The target is adenosine deaminase from Francisella tularensis, and the binder is a 126-residue nanobody.

Target sequence: MQTKEGLERVAFEFVEDHALDNVIYVEARFCPYFHRNQDLSYAEIIESISAGFARAKQKYDIEAGILVCGMYSLSDDINLELAELCTKYSQIVGYDVAGMDIAGDVSKVLPRTLEFLRNNNVKFTVHSGEFSSISNIKASILSGASRIGHGCNLYKTKDLDLLCEVIALLIDRNIHIESNVSSNVALGIVDSFENHSYQKMLADNISIALNTDDRLMLRNITMTDEYYNAYLKNNLSFEIWLL

Starting nanobody: QVQLVESGGGLVQPGGSLRLSCAASGSDFSRNIMGWYRQAPGKQRELVAHIAPEDQTNYADSVKGRFTISRDNAKNTVYLQMNSLKPEDTAVYYCNEERPPGLFIGSRGGEPYFSWGQGTQVTVSS

Backbone model:
Amino acid sequence: MQTKEGLERVAFEFVEDHALDNVIYVEARFCPYFHRNQDLSYAEIIESISAGFARAKQKYDIEAGILVCGMYSLSDDINLELAELCTKYSQIVGYDVAGMDIAGDVSKVLPRTLEFLRNNNVKFTVHSGEFSSISNIKASILSGASRIGHGCNLYKTKDLDLLCEVIALLIDRNIHIESNVSSNVALGIVDSFENHSYQKMLADNISIALNTDDRLMLRNITMTDEYYNAYLKNNLSFEIWLL
Amino acid sequence: QVQLVESGGGLVQPGGSLRLSCAASGSDFSRNIMGWYRQAPGKQRELVAHIAPEDQTNYADSVKGRFTISRDNAKNTVYLQMNSLKPEDTAVYYCNEERPPGLFIGSRGGEPYFSWGQGTQVTVSS
């Protein structure tokens, strides 16, 4: 899959499979760094995927965007280079900091990348609160993230003042929690641990988006119809995954 | 199934050197991020070094200039050369493989996936 033709075909098939599953909007998340080589630049990767998306959109009533993924395990210089792609291609609808947040505070690990994303109004997700504490969730919010990946350690803190502060930030800034679940969870089979955090988040009026495999499905009843309608009318950087 | 086996740990005097090895099996080694982490008793596991494809490296500040990560894709092995060892380097050292977010395979992309080795003890004391 390291050719222009291969990337185009995989991108087309990705969107086709989602369209046949009655999805009307999908984001394709990947890290371009791992697909680059001496014969395949970042530009060629993005353009090949975009061509596959365009061909699928001719055949199906679906919209597709690229979510460029950086990694905690790559340097700030490499992550910044990836983030710069987000300002060059309209097909790129956002950025994601993925991987293990075991290093903790994202603002200390990727300061230049986060500054670039903020200064250029690039919407971004940070994976946080999976392998670290609520403090990295807070650091991600204060760094300007519009979404938090996982966040499952939010309620594991004993510092109730900090918990209340972070919940207030999530609500005040309308930050979405992306829960990473399998397709079987979407059918009513749930991981008990994630389900408990999910229920508490809903009770605290935190917006939640369900991510099943390579799809994102928003599940906040007050937010879902508004988010869906905003996408359809304005084609903004919001996302809805329908199964 | 990915299996990671660390070796090369032991007891060494301050200022000494050790070379850790981690042999990987069942993995797409050359496409993944390989890493070394360490955990001292009663502390959280912390990053030591990563090596990504095309030999892009990243080091914790505490080991920069003293430790070198490298890999041999032909042997599916990652190494950590540890020089100028200090007592605070005493820990169990774990090999890690992180599979980056997948490109679309059929209708499925994925989250990052990672595996850990069993660890090898490094003790720096006089």
């Amino acid at each position: 899959m390291q050719t222009k033709e291969g990337l185009e075909r995989v991108a087309f098939e990705f969107v086709e499979d989602h369209a046949l599953d009655n999805v009307i909007y999908v984001e394709a998340r990947f890290c371009p760094y791992f697909h680059r080589n001496q014969d395949l630049s970042y530009a060629e990767i993005i353009e090949s995927i975009s061509a596959g998306f365009a061909r699928a959109k001719q055949k199906y009533d679906i919209e597709a965007g690229i979510l460029v993924c950086g990694m905690y395990s790559l340097s700030d210089d490499i992550n910044l280079e990836l983030a710069e792609l987000c300002t060059k291609y309209s097909q790129i609808v956002g950025y994601d900091v993925a991987g293990m947040d075991i290093a903790g505070d994202v603002s200390k690990v990727l300061p230049r990348t986060l500054e670039f994303l903020r200064n250029n109004n690039v919407k971004f997700t940070v994976h946080s609160g999976e392998f670290s504490s609520i403090s990295n969730i807070k650091a991600s919010i204060l760094s300007g993230a519009s979404r938090i990946g996982h966040g499952c350690n939010l309620y594991k803190t004993k510092d109730l003042d900090l918990l209340c502060e972070v919940i207030a930030l999530l609500i005040d800034r309308n930050i979405h929690i992306e829960s990473n679940v399998s397709s079987n969870v979407a059918l009513g089979i749930v991981d008990s641990f994630e389900n408990h955090s999910y229920q508490k988040m809903l009770a605290d009026n935190i917006s939640i988006a369900l991510n099943t495999d390579d799809r994102l499905m928003l599940r906040n009843i007050t937010m879902t119809d508004e988010y869906y309608n905003a996408y359809l009318k304005n084609n903004l950087s919001f996302e809805i995954w329908l199964l | 199934q990915v299996q990671l086996v660390e070796s090369g740990g032991g007891l060494v005097q301050p200022g000494g050197s050790l070379r850790l090895s981690c042999a990987a099996s069942g993995s797409d080694f050359s496409r993944n991020i390989m890493g070394w982490y360490r955990q001292a008793p009663g502390k959280q596991r912390e990053l030591v070094a990563h090596i990504a494809p095309e030999d892009q490296t990243n080091y914790a500040d505490s080991v920069k200039g003293r430790f070198t990560i490298s890999r041999d894709n032909a042997k599916n092995t990652v190494y950590l050369q540890m020089n100028s060892l200090k007592p605070e380097d005493t820990a169990v050292y774990y090999c890690n493989e992180e599979r980056p977010p997948g490109l679309f395979i059929g209708s499925r992309g994925g989250e990052p996936y990672f595996s850990w080795g069993q660890g090898t003890q490094v003790t720096v004391s006089s």

The site spans target helices (Val10, Phe34, Ile102), strands (Phe30, Met71) and loops (Ser73, Met100, Phe131). Numbering is sequential along each chain, not by an antibody scheme, and mutations are always in the binder. All structures and binding effects here come from prediction rather than measurement.

## Variant 1

N96D, F104L and R108S change CDR3, where Asn96 grazes target Met100, Phe104 rests on target Val10 and Arg108 on target Asp213. Does predicted binding improve over the starting design?

Result: No, it is on a par, so the start remains the current lead. Leu104 reaches target Leu7, Val10 and His35, while Ser108 only brushes Asp213, suggesting that the arginine contributes little.

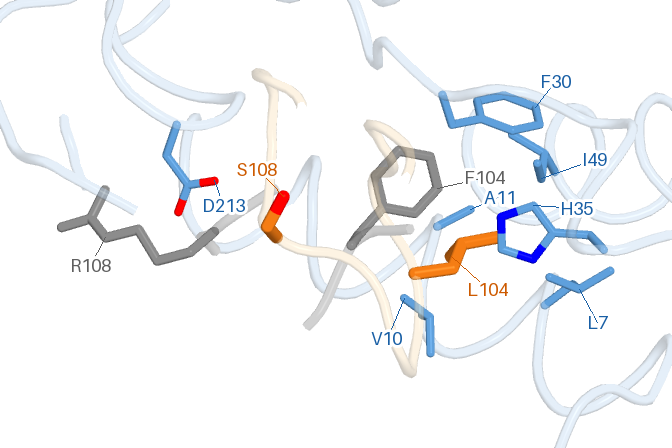
F104L and R108S are shown near target Val10 and Asp213, with old side chains gray, new ones orange and target residues blue. Dashes in these pictures mark polar contacts in a single prediction; the text goes by what most predictions agree on, which may be fewer bonds.

## Variant 2

I33P replaces a CDR1 residue lying against target Phe34 and Ser73. E111D shortens a CDR3 side chain salt-bridged to target Arg29. How does this compare with the current lead?

Result: It probably underperforms and is dropped. The binder shifts, Pro33 loses target Ser73, and Asp111 gives up the salt bridge and sits near negatively charged target Glu130. Either mutation could be responsible.

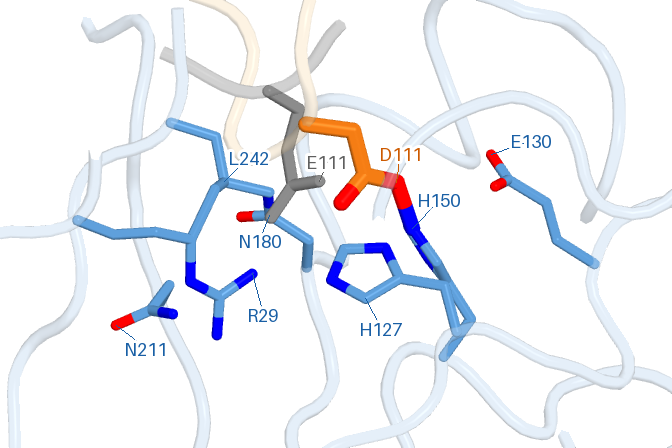
E111D is shown among target Arg29, His127, Glu130 and His150.

## Variant 3

E98N alters a CDR3 glutamate that touches target Met71 and hydrogen-bonds to target Ser73. R108L removes the arginine beside target Asp213. Is predicted binding preserved?

Result: No, it is greatly reduced, and the variant is dropped. No reliable binding arrangement emerges. Since position 108 has tolerated serine, losing Glu98 is the likelier cause.

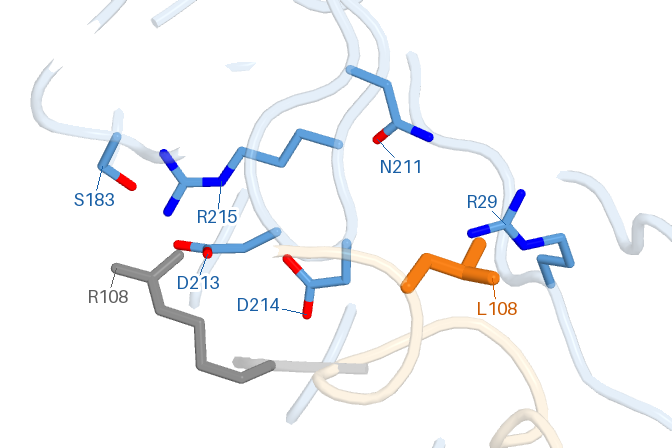
R108L is overlaid on the earlier pose near target Asp213 and Arg215.

## Variant 4

I33L changes the residue against target Phe34 and Ser73, while S107D and G109D add acids at CDR3 positions lacking stable contacts. What happens to complex formation?

Result: It is predicted to be unaffected, and the lead stays. In a shifted pose, Leu33 keeps target Ser73 but loses Phe34. Neither aspartate finds a partner, which may explain why they are tolerated.

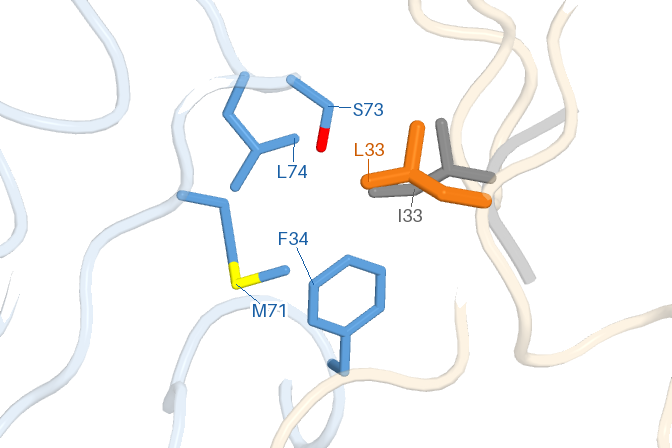
I33L is shown beside target Phe34, Met71 and Ser73.

## Variant 5

F104V shrinks the side chain on target Val10. F114Y adds a hydroxyl to the CDR3 ring against target Met100 and Phe131. Does predicted binding improve?

Result: Yes, and both mutations enter the current lead. Tyr114 keeps the ring's contacts and adds target Gly99. Val104 only grazes target Val10, but binder Ile105 now settles there. Tyrosine's extra reach plausibly helps, though it is not tested alone.

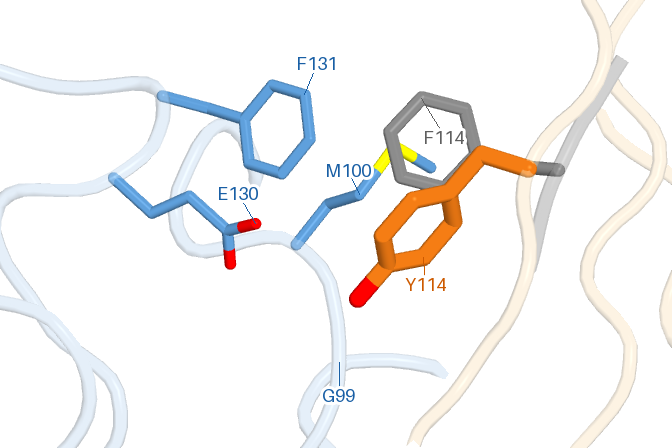
F114Y is shown with target Gly99, Met100 and Phe131.

## Variant 6

V104F, G106P and R108G alter residues lightly touching target Val10, Phe14 and Asp213, respectively. How does this variant compare?

Result: It probably matches the lead, which is kept. Phe104 covers target Leu7, Val10 and His35, but binder Ile105 leaves Val10, perhaps an even trade. Pro106 and Gly108 make no lasting contact.

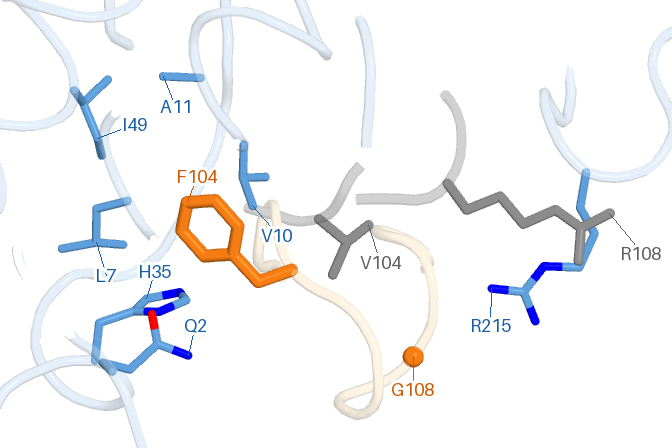
R108G and V104F are shown with target Val10, His35 and Arg215, the old binder overlaid on the new pose.

## Variant 7

P101L replaces a CDR3 proline that meets target Phe30, Cys69 and Met71 and shares a backbone hydrogen bond with target Cys31. S107D changes a residue grazing target Asp214, and Y114R removes the ring on target Met100 and Phe131. Is predicted binding preserved?

Result: No, it is reduced, so the lead stands. Leu101 loses target Phe30 and Cys31. Arg114 retains its neighbors and gains a salt bridge to target Glu130, yet a flexible, charged chain may suit this hydrophobic patch less than a ring. The effects cannot be separated.

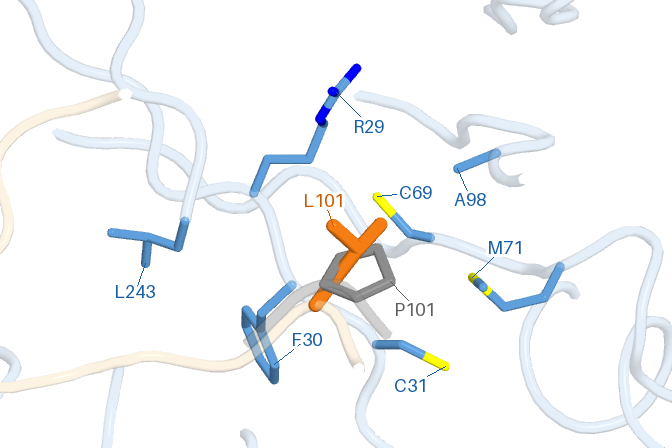
P101L is shown near target Phe30, Cys31, Cys69 and Met71.

## Variant 8

R31Q changes a CDR1 residue skimming target Gln2 and Phe34, and G109K adds charge where there is no stable contact. How does complex formation respond?

Result: No change is predicted, and the lead is kept. Gln31 still brushes target Phe34 and Lys109 finds no partner, so both positions appear peripheral.

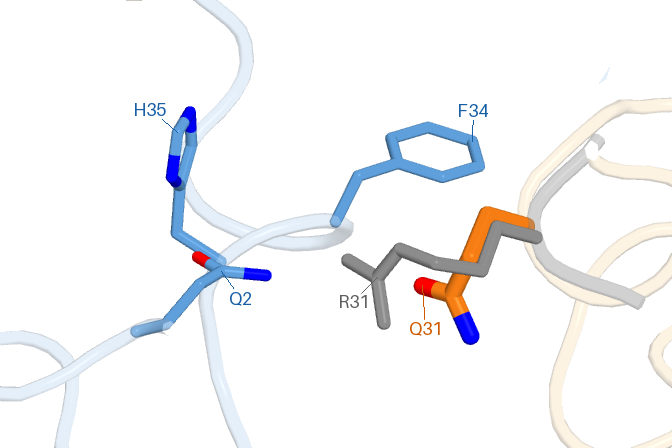
R31Q is shown near target Gln2, Phe34 and His35.

## Variant 9

H50A trims a CDR2 residue against target Ser73. N96L puts a hydrophobic group beside target Met100, and L103W enlarges the CDR3 residue on target Val10, Ala11 and Ile49. Does predicted binding improve?

Result: Yes, and all three mutations are carried forward. Trp103 spans target Val10, Phe14, Ala28 and Ile49, and leucine is a natural match for Met100. The binder shifts, and its Asn58 hydrogen-bonds to the backbone of target Ser73. The small Ala50 may permit that fit, though the credit cannot be divided.

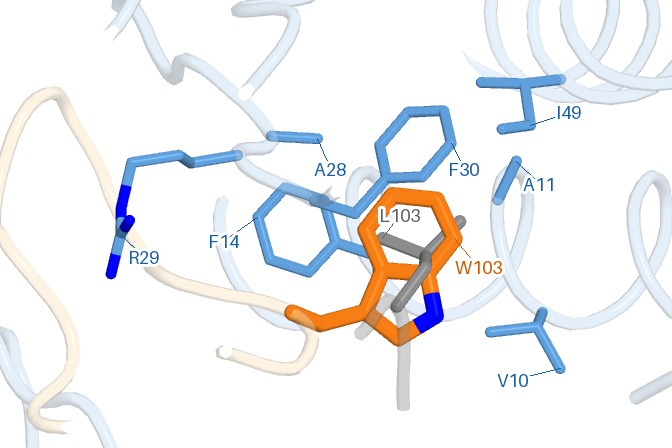
L103W is shown among target Val10, Phe14, Ala28 and Ile49.

## Variant 10

W103L removes the ring spanning target Val10 and Phe14, V104F enlarges a residue without stable contacts, and P112I replaces the CDR3 proline on target Gly99. How does this variant compare?

Result: It probably matches the lead and is not adopted. With the pose shifted, Leu103 meets target Phe30 and Ile49, Phe104 takes Val10, and Ile112 touches Ala98. Leucine and phenylalanine together seem to replace the tryptophan's packing.

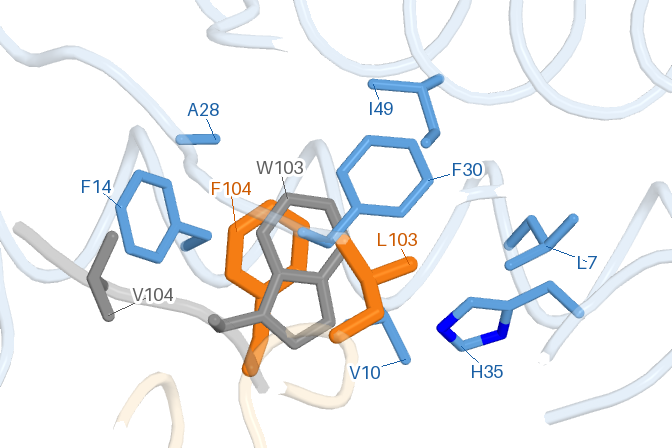
W103L and V104F are shown near target Val10, Phe30 and Ile49.

## Variant 11

A50H restores histidine where alanine grazes target Ser73. R108G removes a side chain now without a steady partner. Is predicted binding preserved?

Result: No, it is reduced, and the lead stays. His50 presses on target Ser73 and the binder moves, losing the Asn58 hydrogen bond and its Ile33 contact with target Met71. Since variant 6 tolerated R108G, bulk at position 50 is the likelier problem.

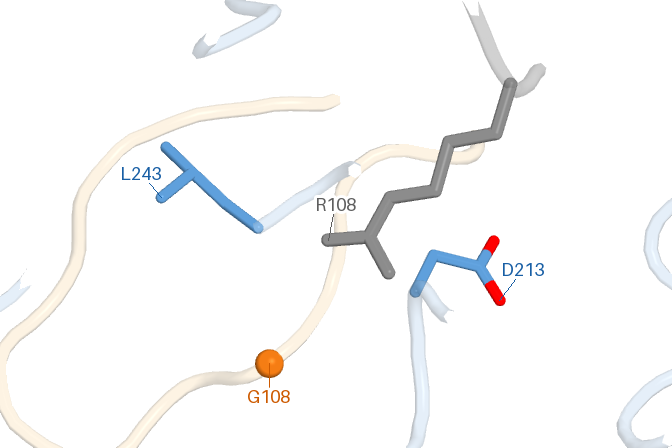
R108G is shown near target Asp213 and Leu243, the old binder overlaid on the new pose.

## Variant 12

E98T shortens the glutamate that touches target Met71 and hydrogen-bonds to target Ser73 and the Met100 backbone. G102H and G110E replace CDR3 glycines near target Arg29, to which Gly110 makes a backbone hydrogen bond. What happens to complex formation?

Result: It is predicted to be disfavored, so the variant is dropped. In a shifted pose, Thr98 makes neither hydrogen bond, and His102 and Glu110 lack steady contacts. Threonine is probably too short to bridge the two target loops, though the glycines may also matter.

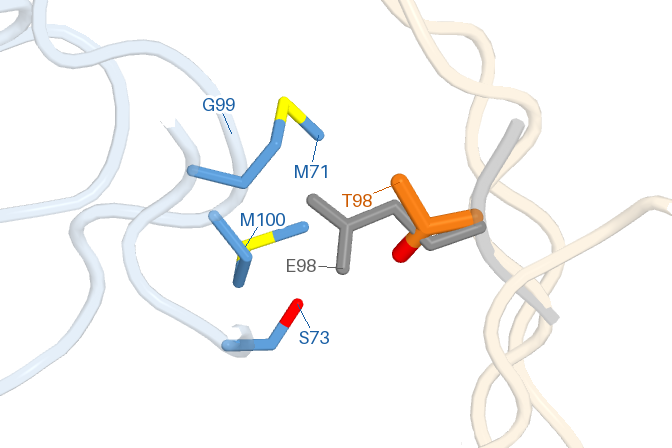
E98T is shown with target Met71, Ser73 and Met100.

## Variant 13

R108G removes an unpartnered arginine, and E111D shortens an acid now beside target His150 and Glu130. Does predicted binding improve?

Result: No, it is on a par, and the lead stands. Asp111 hydrogen-bonds to target His150 and Asn180. Either acid seems acceptable here, which casts more suspicion on I33P in variant 2.

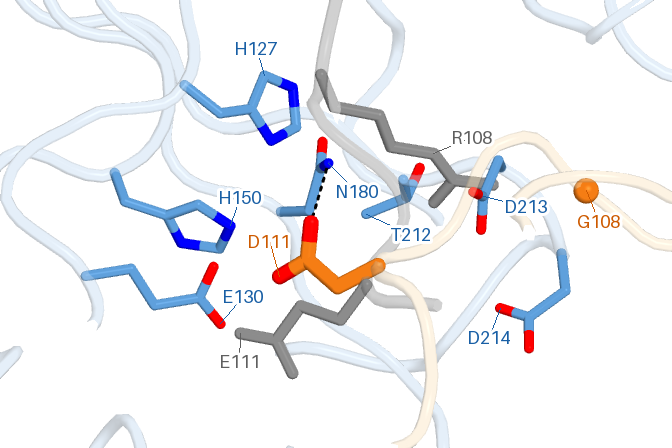
E111D and R108G are shown near target His150, Asn180 and Asp213.

## Variant 14

I105V and S107F change residues without stable contacts, while P112K replaces the proline on target Gly99. How does this variant compare?

Result: It probably matches the lead, which is kept. The pose shifts, Val105 reaches target Phe14, Phe107 lies among target His127, His150 and Glu178, and Lys112 loses contact. The largely polar surroundings of Phe107 may offer a hydrophobic ring little reward.

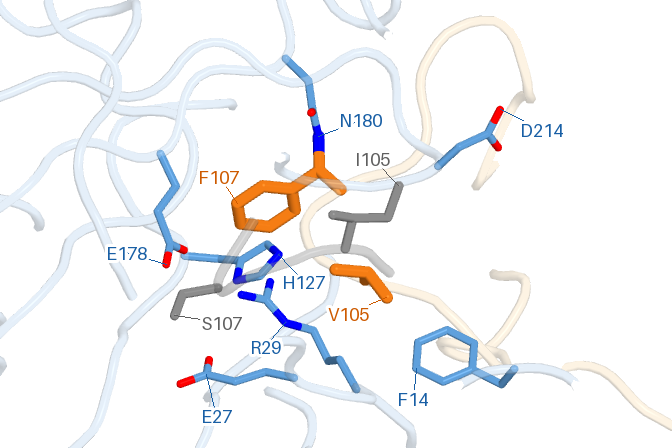
S107F and I105V are shown near target Phe14, His127 and Glu178, the old binder overlaid on the new pose.

## Variant 15

P100L and P101H replace CDR3 prolines that both touch target Met71, along with Phe34 and Cys69, respectively. S107T alters an unpartnered serine. Is predicted binding preserved?

Result: Yes, essentially, and the lead is unchanged. The binder shifts, Leu100 keeps the proline's partners, and His101 loses steady contact. Pro101 therefore seems replaceable, pointing toward Y114R as the trouble in variant 7.

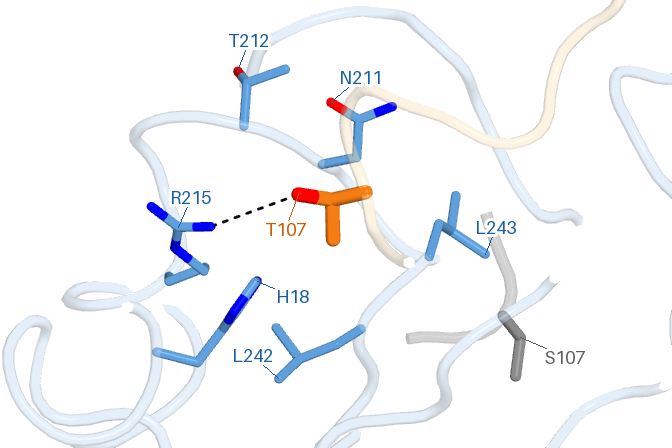
S107T is shown near target Asn211, the old binder overlaid on the new pose.

## Variant 16

W103L removes the ring on target Val10, Phe14, Ala28 and Ile49. V104F and I105T change neighbors without stable contacts. How does complex formation respond?

Result: It is predicted to be favored, and all three mutations enter the current lead. In a shifted pose, Leu103 meets target Ala28 and Phe30, while Phe104 covers Val10 and Ala11. The same pair only tied alongside P112I, so Thr105 or keeping Pro112 may matter. Thr105 has no steady partner, and the contacts leave the gain unexplained.

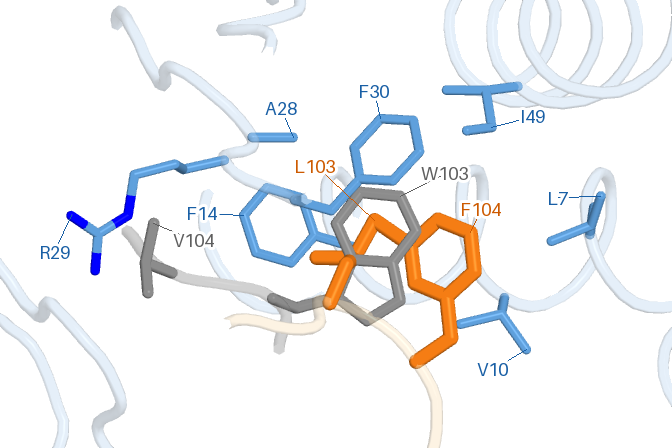
W103L and V104F are shown among target Val10, Ala28 and Phe30.

## Variant 17

A50H enlarges the residue grazing target Ser73, G106P stiffens an unpartnered loop position, and R108G removes a light touch on target Leu216. Does predicted binding improve?

Result: No, it declines sharply, and the variant is dropped. His50 again presses on target Ser73, and the displaced binder loses contacts with target Met71, Met100 and Ala103. Variant 6 tolerated G106P and R108G together, so histidine is again the main suspect.

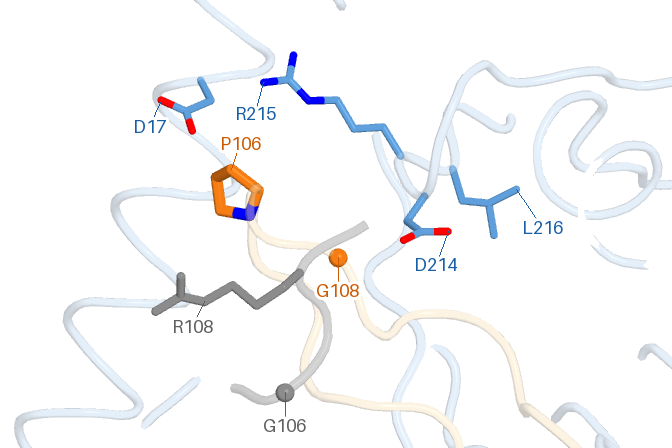
R108G and G106P are shown near target Asp17, Arg215 and Leu216.

## What the predictions favor

Variant 16 is the best design, with a confidently modelled interface and far better predicted binding than the start. Its net mutations are H50A, N96L, I105T and F114Y.

Final nanobody: QVQLVESGGGLVQPGGSLRLSCAASGSDFSRNIMGWYRQAPGKQRELVAAIAPEDQTNYADSVKGRFTISRDNAKNTVYLQMNSLKPEDTAVYYCLEERPPGLFTGSRGGEPYYSWGQGTQVTVSS

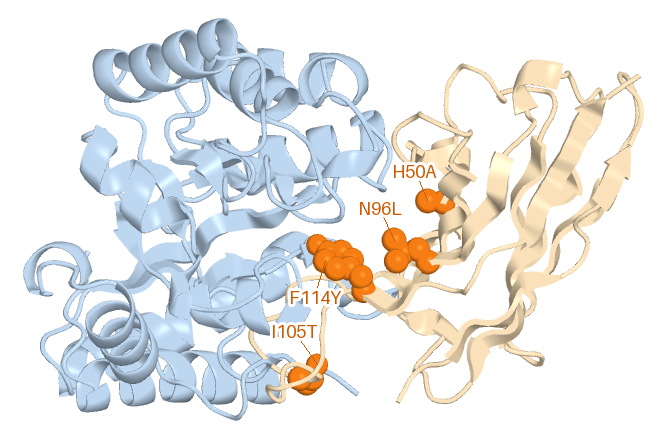
The final complex shows the target in pale blue, the binder in pale orange and side chains that differ from the start as orange spheres.

The predictions favor hydrophobic cover for target Met100 and Ile102, supplied by binder Tyr37, Leu96, Tyr114 and Trp116. Tyr114 also meets target Phe131 and hydrogen-bonds to the Gly99 backbone. Binder positions 103 and 104 suit hydrophobic side chains facing target Val10, Ala28 and Phe30, and Ile33 covers target Phe34 and Met71.

Around target Ser73, the models favor a long hydrogen-bonding glutamate at binder position 98 and a small residue at 50, with Asn58 reaching the target backbone. Binder positions 107 to 109 accept varied chemistry.

Avoid shortening Glu98, restoring histidine at 50, or placing proline at 33 or arginine at 114. These cautions are inferences, since each mutation came with others.